Side-chain changes in an antibody Fv against aminoglycoside phosphotransferase

The target was aminoglycoside phosphotransferase: MVTDTELIARAALAYLRTVGAAEPDLTRSRVVTGPTGTRYAALASSSGVPLIVYRFDPSGGQLRALKGVPEPVRSAYAAPDTAAA

The starting Fv, numbered sequentially along each chain: VH: EVQLVQSGAEVKKPGASVKVSCKASGYTFTDYVMHWVRQAPGQGLEWIGGIFPLNGTTKYRQKFQGRVTMTADTSTSTVYMELSSLRSEDTAVYYCARADIGAINIKDLRYDVVWGQGTLVTVSS VL: DVQVTQSPSSLSASVGDRVTITCRSSQSLLSILGIDFLSWYLHKPGKAPQLLIYEASNRASGVPDRFSGSGSGTDFTLTISSLQPEDFATYYCMQSTFAPWTFGQGTKVEIK

A model of the two together, with the target as the first chain:
């Protein structure tokens, strides 16, 4: 129901309100889905480094910031952009 | 009720350091960024920097880089700002201010900022 | 650093007056989200600053509707439609589109 675009936009709003910088690059920021179907909104810099990652809770419609970069997101940002099989 | 309670006034000599505390209550401490802002007498407001207690990430205004250190103690829900090598122009009221980054409802776009009561730091020879 | 400049630096007004304060930014404050991160604060001596307006035109919770914000890009306005006794204070605009956050020099609103 909630689109990836909506999740990224809401995360970016929270980030910009609190840090006040043009650091997120929306072209490098994306939702990553983990093995159990959990969706993560990752805001990344222009160099492709995660700035902050949120876990989405669809039951409450909430994004919660994570202390670090969860494994699915870490893997997604460590791999070079390659054609999916 | 959300509250930010700051430590009491300080008088310091040039060259000393000061450490101001900001104790938070009434909310999840690690879900919010804490900013520090000051106002010198007869001057406007000036942003110093901020800290995200969840992961300890800090950002400082360049003019304070090297003289300011912000830390967070999650066990006491307290943020500290330490300013070293004090000069008379550092005389100011120092405020902590909280802004939400960590637990956000995707449909609720309302925004607010909560401020501490301020801490007067006087630097005099 | 992005500079924001307020006008006027001070004004004298009576209860019931309409007050207009402007804020001009040295560069556009329109962010990657299409939002101007321009805020207005009220500040009284001995008190913490109080957020009045965020994102150019949104009234913060609990702020009376006599306060309104408008503008986009580089030019912004705070309007107080009918000044009340508690509104005599110094007003600041603040931009937070760019680090570092920067405040205007302030506009002191005094009783005539």
């Amino acid at each position: 129901m909630v689109t990836d675009t909506e999740l990224i936009a809401r995360a970016a709003l929270a980030y910009l309100r609190t840090v006040g910088a043009a650091e997120p690059d929306l072209t490098r920021s994306r939702v990553v889905t983990g093995p159990t179907g959990t969706r993560y909104a990752a805001l990344a810099s222009s160099s492709g480094v995660p700035l902050i990652v949120y876990r989405f809770d669809p039951s409450g419609g909430q994004l919660r910031a994570l202390k670090g970069v969860p494994e699915p997101v870490r893997s997604a940002y460590a791999a070079p952009d390659t054609a999916a099989a | 009720e959300v509250q930010l309670v700051q430590s009491g006034a300080e008088v310091k000599k040039p060259g000393a350091s000061v450490k101001v505390s900001c104790k938070a209550s009434g909310y999840t401490f690690t879900d919010y960024v804490m900013h520090w802002v000051r106002q010198a007498p007869g001057q406007g407001l000036e942003w110093i920097g901020g800290i995200f207690p969840l992961n300890g990430t800090t950002k400082y205004r360049q003019k304070f880089q090297g003289r300011v250190t912000m830390t967070a103690d999650t066990s006491t829900s307290t943020v500290y700002m330490e300013l070293s090598s004090l000069r008379s122009e550092d005389t100011a009221v120092y405020y902590c201010a909280r802004a939400d980054i960590g637990a956000i409802n995707i449909k609720d776009l309302r925004y607010d900022v909560v401020w501490g009561q301020g801490t007067l730091v006087t630097v005099s020879s | 650093d992005v500079q924001v400049t307020q006008s006027p630096s001070s004004l004298s007004a009576s209860v019931g007056d309409r007050v207009t304060i402007t804020c001009r930014s040295s560069q556009s404050l329109l962010s990657i989200l299409g939002i101007d991160f321009l805020s207005w604060y009220l500040h009284k001596p001995g008190k913490a600053p109080q957020l009045l307006i965020y994102e150019a035109s949104n009234r913060a919770s609990g702020v009376p509707d006599r306060f309104s914000g408008s503008g986009s890009g580089t030019d912004f306005t705070l309007t107080i439609s009918s000044l009340q006794p508690e509104d005599f204070a110094t007003y600041y605009c603040m931009q937070s589109t760019f680090a570092p956050w920067t405040f205007g020099q302030g506009t002191k609103v005094e009783i005539k």

All structures and changes in binding described here were predicted by computation, and none was observed in an experiment.

The heavy Ile101→Met/Tyr111→Ser mutant was expected to reduce affinity relative to the start, which remained the reference, meaning the best design so far. In CDR-H3, Ile101 had rested against target Thr18 and Tyr111 against target Arg17. Neither replacement held a lasting contact, and the Fv shifted on the target. This pair alone could not show which mutation mattered.

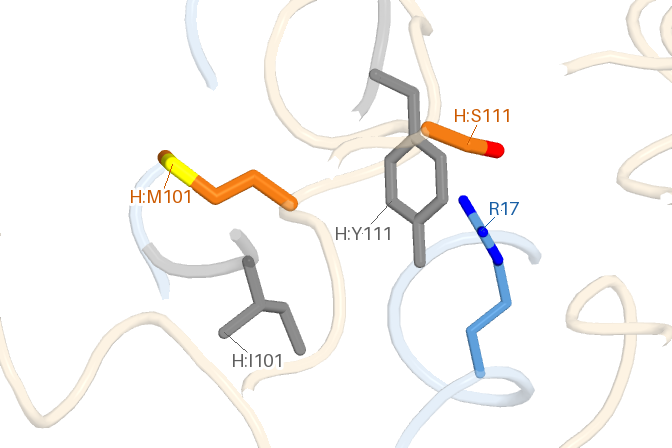
Heavy Ile101→Met/Tyr111→Ser near target Arg17, with the old binder overlaid on the new pose, old side chains gray, new ones orange and target residues blue. The close-ups each come from a single predicted structure, whose polar contacts are dashed; the text goes by what most predictions agree on, which may be fewer bonds.

With heavy Gly102→Leu/Ile104→Leu, the predicted effect was neutral. Position 102 lost its backbone hydrogen bond to target Ala65. Leu104 kept the backbone bond to target Leu63 and still lay against Ala14, but exchanged packing against Arg10 and Leu63 for Tyr54. The separate effects could not be untangled, and neither mutation was kept.

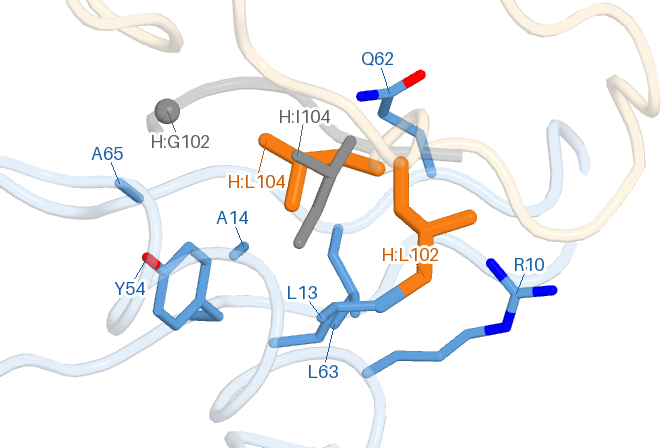
Heavy Gly102→Leu/Ile104→Leu among target Arg10, Ala14, Tyr54, Leu63 and Ala65.

Heavy Gly102→Asp was expected to leave affinity about the same. The backbone bond to target Ala65 disappeared, and the aspartate only grazed target Arg10, forming no salt bridge despite its opposite charge. Contacts elsewhere were both gained and lost, and the reference stood.

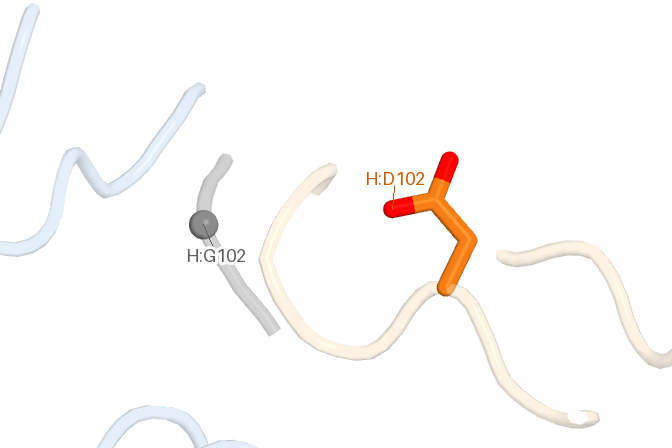
Heavy Gly102→Asp, with the old binder overlaid on the new pose.

The modelled interface neither improved nor deteriorated with heavy Asp108→Trp, which was set aside. This CDR-H3 aspartate had hydrogen-bonded to target Arg10 through its backbone, whereas tryptophan found no stable partner. New packing elsewhere, including heavy Phe52 against target Thr18, may have offset the loss.

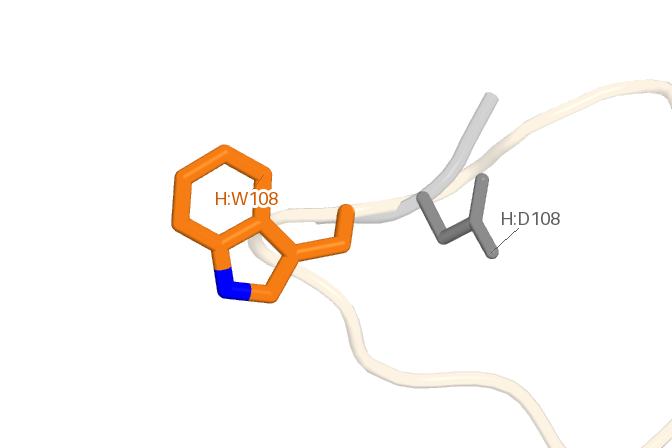
The site of heavy Asp108→Trp.

Heavy Tyr111→Ser on its own was inferior to the reference by the score. The contact with target Arg17 vanished and the pose moved again, although light Ser96 gained a hydrogen bond to that arginine. An aromatic ring offers a broad face to an arginine side chain, and serine was probably too small to replace it. This mutation could thus have accounted for the decline in the first mutant without any help from Met101.

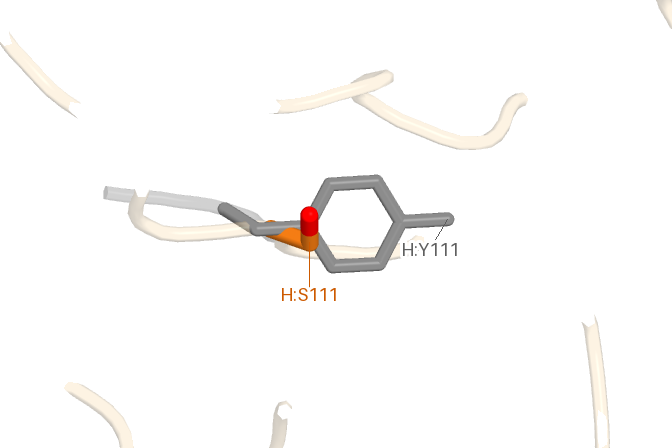
Heavy Tyr111→Ser, with the old binder superimposed on the new pose.

Light Thr97→Arg was expected to enhance affinity. The threonine, in CDR-L3, had merely brushed target Gly20, while the longer, positively charged arginine formed a salt bridge with target Glu23. No other contact changed, making this charge pair the likely cause. The mutant became the reference.

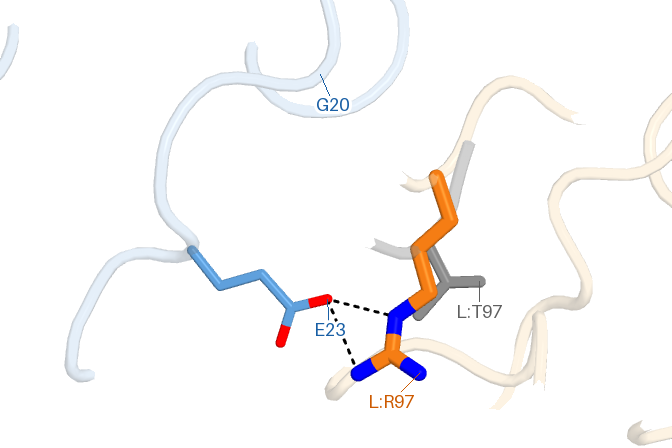
Light Thr97→Arg beside target Gly20 and Glu23.

For light Arg97→Ser, the predicted effect was negative. The salt bridge to target Glu23 gave way to glancing contact with Gly20 and Ala21 in the same target loop. Like the original threonine, a short hydroxyl side chain seemed to offer this loop little.

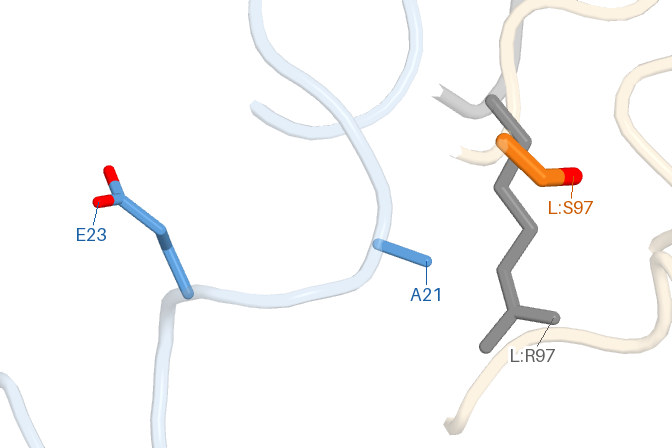
Light Arg97→Ser beside target Ala21 and Glu23.

The light Arg97→Asn mutant was also expected to be a weaker binder. Asparagine is polar but shorter than arginine and uncharged, and it lost target Glu23 without settling against anything else. Polarity alone was apparently insufficient, and Arg97 stayed.

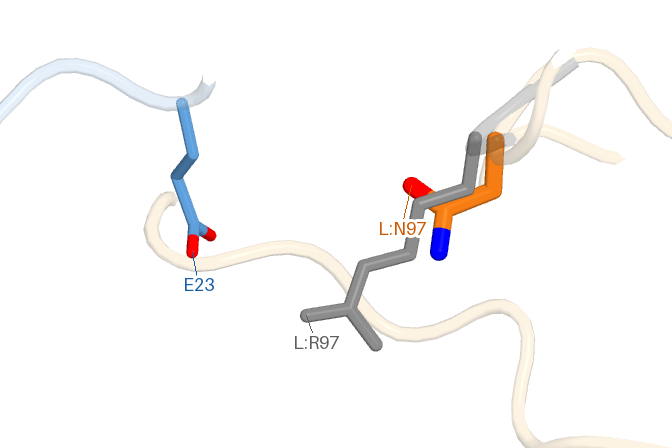
Light Arg97→Asn with target Glu23.

Heavy Thr28→Trp tied with the reference by the score and was not adopted. In CDR-H1, the threonine had scarcely reached target Arg64, whereas the large indole ring lay against it. Added contact therefore did not guarantee a predicted gain.

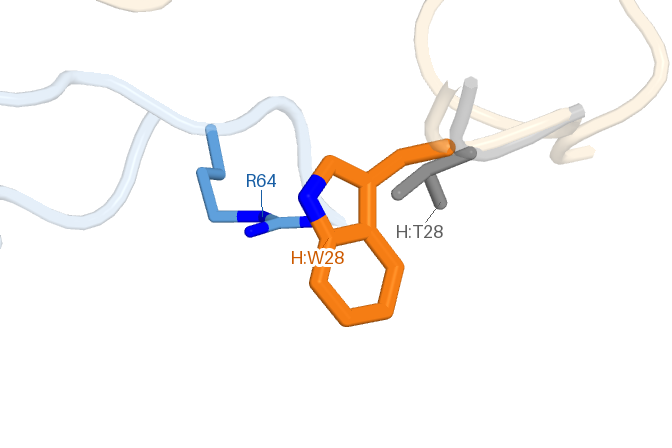
Heavy Thr28→Trp next to target Arg64.

With heavy Arg110→Trp, the modelled interface deteriorated. In the reference, the backbones of heavy Arg110 and Leu109 both hydrogen-bonded to target Arg17. Both bonds were lost, and tryptophan made no persistent contact of its own. The bulky ring may have altered how this stretch of CDR-H3 presented its backbone, and the arginine was retained.

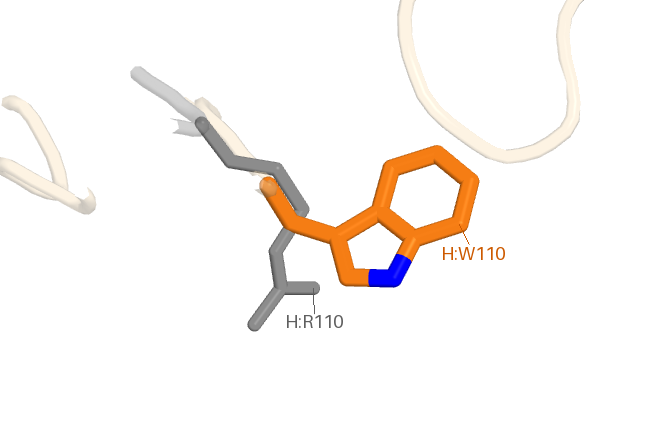
The site of heavy Arg110→Trp.

Heavy Phe52→Ile/Ile101→Gly was expected to give a stronger binder. In CDR-H2, position 52 moved its contact from target Ala65 to Val19, a good match for an aliphatic side chain. Ile101 had no stable contact in this reference, and the glycine lay loosely near target Ala14, Tyr15, Arg17, Thr18 and Tyr54. Further along CDR-H3, Gly102 regained its backbone bond to target Ala65, Ile104 reached target Leu13, and Asn105 bonded to the backbone of target Gly60, although Arg110 lost its bond to target Arg17. Removing a side chain may have let the loop settle closer, but neither mutation was tested alone. Both entered the new reference.

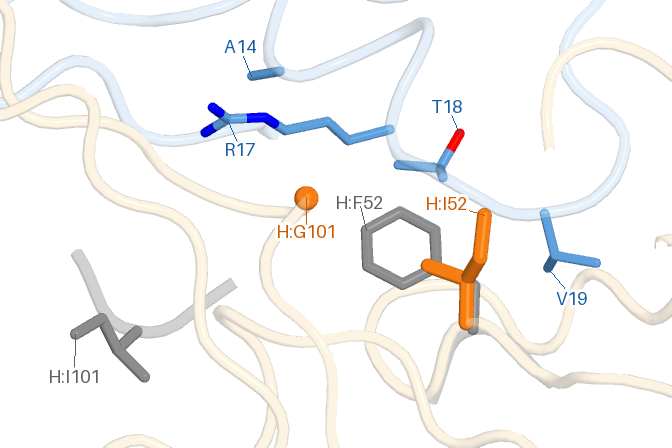
Heavy Phe52→Ile/Ile101→Gly near target Ala14, Arg17, Thr18 and Val19, with the old binder overlaid on the new pose.

The predicted effect of heavy Leu109→Thr was negative. Threonine preserved the packing against target Arg10 and the backbone bond to Arg17, and even added Leu13, so its own contacts did not explain the result. The cost may have arisen nearby, where heavy Ile104 let go of target Leu13 and heavy Asn105 of target Gly60. Leucine stayed.

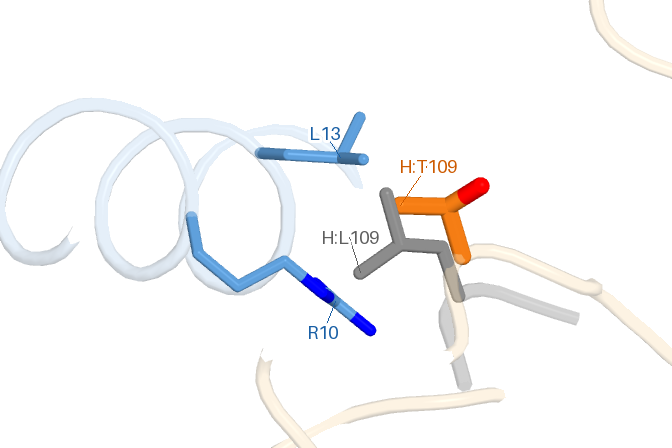
Heavy Leu109→Thr with target Arg10 and Leu13.

Heavy Gly50→Ala made no appreciable difference to predicted affinity. The added methyl group in CDR-H2 turned a marginal contact with target Val19 into a firm one, but heavy Val33 lost its contact with the same valine. This looked like an even trade, and the reference was unchanged.

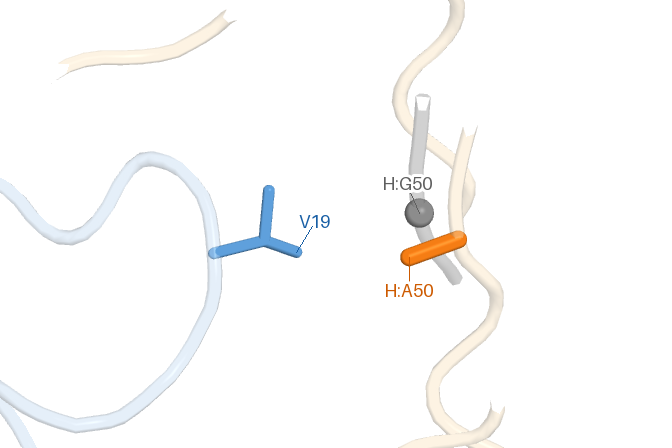
Heavy Gly50→Ala next to target Val19.

Heavy Ile104→Asn was expected to reduce affinity. Isoleucine had nestled among Arg10, Leu13 and Ala14 of a target helix and Leu63 of a target strand. Asparagine kept the backbone bond to Leu63 and added a hydrogen bond to Arg10, but no longer packed against either leucine. Heavy Gly102 also lost its bond to target Ala65. New hydrogen bonds apparently could not repay the loss of nonpolar contact, and the mutant was dropped.

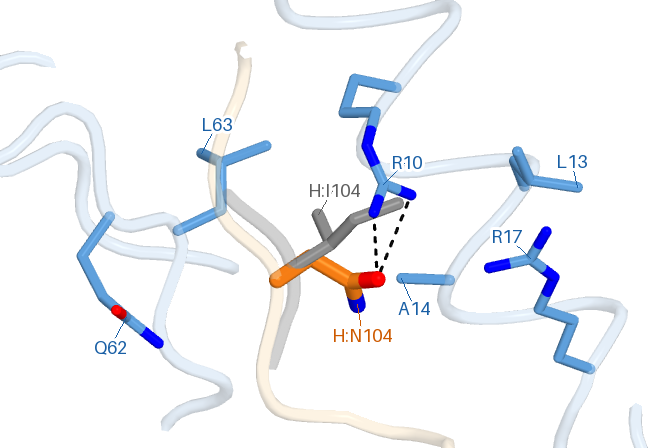
Heavy Ile104→Asn among target Arg10, Leu13, Ala14 and Leu63.

For heavy Gly102→Ile, the predicted effect was negligible, so the reference held. The backbone bond to target Ala65 survived, but the β-branched side chain added no packing, and heavy Ile104 slipped away from target Arg10.

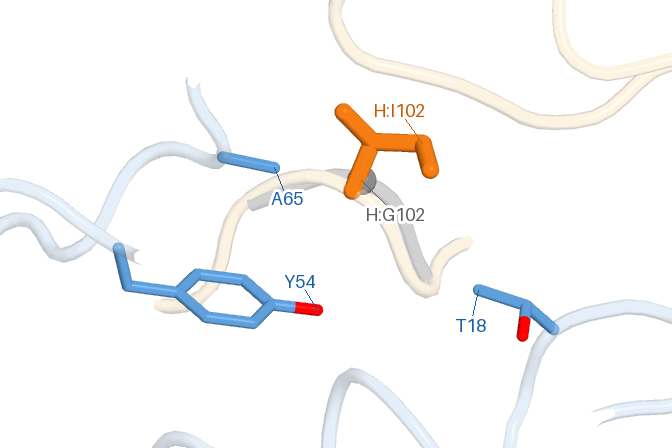
Heavy Gly102→Ile near target Thr18, Tyr54 and Ala65.

With heavy Gly102→Leu alone, the modelled interface improved. Leucine kept the backbone bond to target Ala65 and also packed against that residue, while heavy Leu109 gained contact with target Leu13. Branching one carbon further from the backbone than isoleucine probably allowed a better fit. The same mutation had been neutral when paired with heavy Ile104→Leu in the starting design, where the Ala65 bond was lost, so its value seemed to depend on its surroundings. This mutant became the reference.

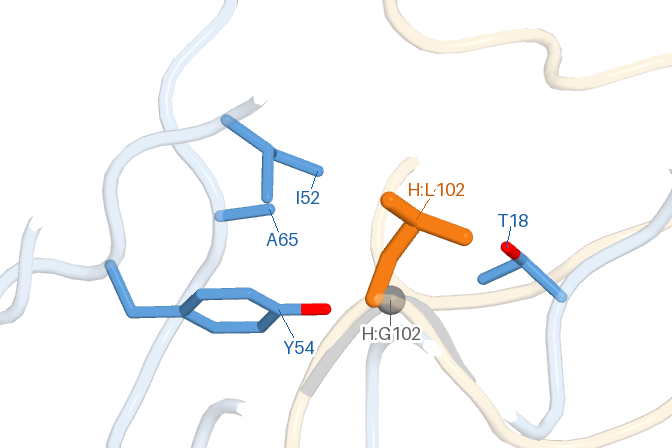
Heavy Gly102→Leu near target Thr18, Ile52, Tyr54 and Ala65.

Heavy Ile104→Val was inferior by the score and was not kept. Valine, shorter by one carbon, maintained the contacts with target Arg10, Ala14 and Leu63 but fell short of Leu13. As with asparagine, the decline accompanied the loss of that leucine, suggesting that reach mattered here as well as hydrophobicity.

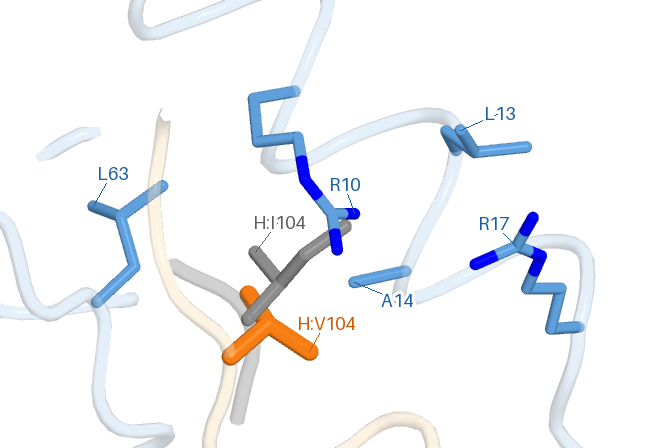
Heavy Ile104→Val among target Arg10, Leu13, Ala14 and Leu63.

The best design overall carried light Thr97→Arg and heavy Phe52→Ile/Ile101→Gly/Gly102→Leu. It was far superior to the start by the score, and its interface was predicted with confidence.

Its sequence was: VH: EVQLVQSGAEVKKPGASVKVSCKASGYTFTDYVMHWVRQAPGQGLEWIGGIIPLNGTTKYRQKFQGRVTMTADTSTSTVYMELSSLRSEDTAVYYCARADGLAINIKDLRYDVVWGQGTLVTVSS VL: DVQVTQSPSSLSASVGDRVTITCRSSQSLLSILGIDFLSWYLHKPGKAPQLLIYEASNRASGVPDRFSGSGSGTDFTLTISSLQPEDFATYYCMQSRFAPWTFGQGTKVEIK

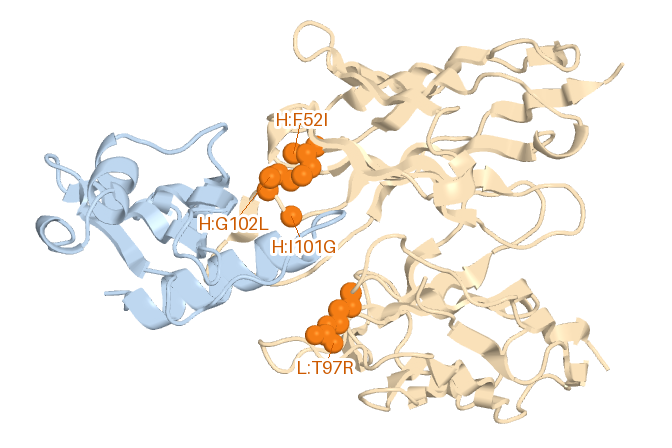
The whole final complex, with the target pale blue, the binder pale orange and the side chains that differ from the start as orange spheres.

Taken together, the predictions favored a CDR-H3 that paired its backbone with target Gly61, Leu63 and Ala65 while laying nonpolar side chains against that strand and the neighboring helix. On the heavy chain, this meant leucine at 102, isoleucine at 104 to span target Leu13 and Leu63, leucine at 109, and a tyrosine ring at 111 against target Arg17. Heavy Gly101 and Ile52 were favored as a pair. On the light chain, the preference was for a long, positive side chain at 97, opposite target Glu23.

Other parts of the modelled interface were never varied. These included salt bridges from heavy Asp31 to target Arg64 and from light Glu55 to target Arg17, along with packing by heavy Ile106 and light Ile32, Leu33 and Phe37. The predictions disfavored short neutral residues at light 97 and, on the heavy chain, a smaller or polar residue at 104, threonine at 109, tryptophan at 110 and serine at 111. Extra bulk at heavy 28, 50 or 108 brought no predicted benefit.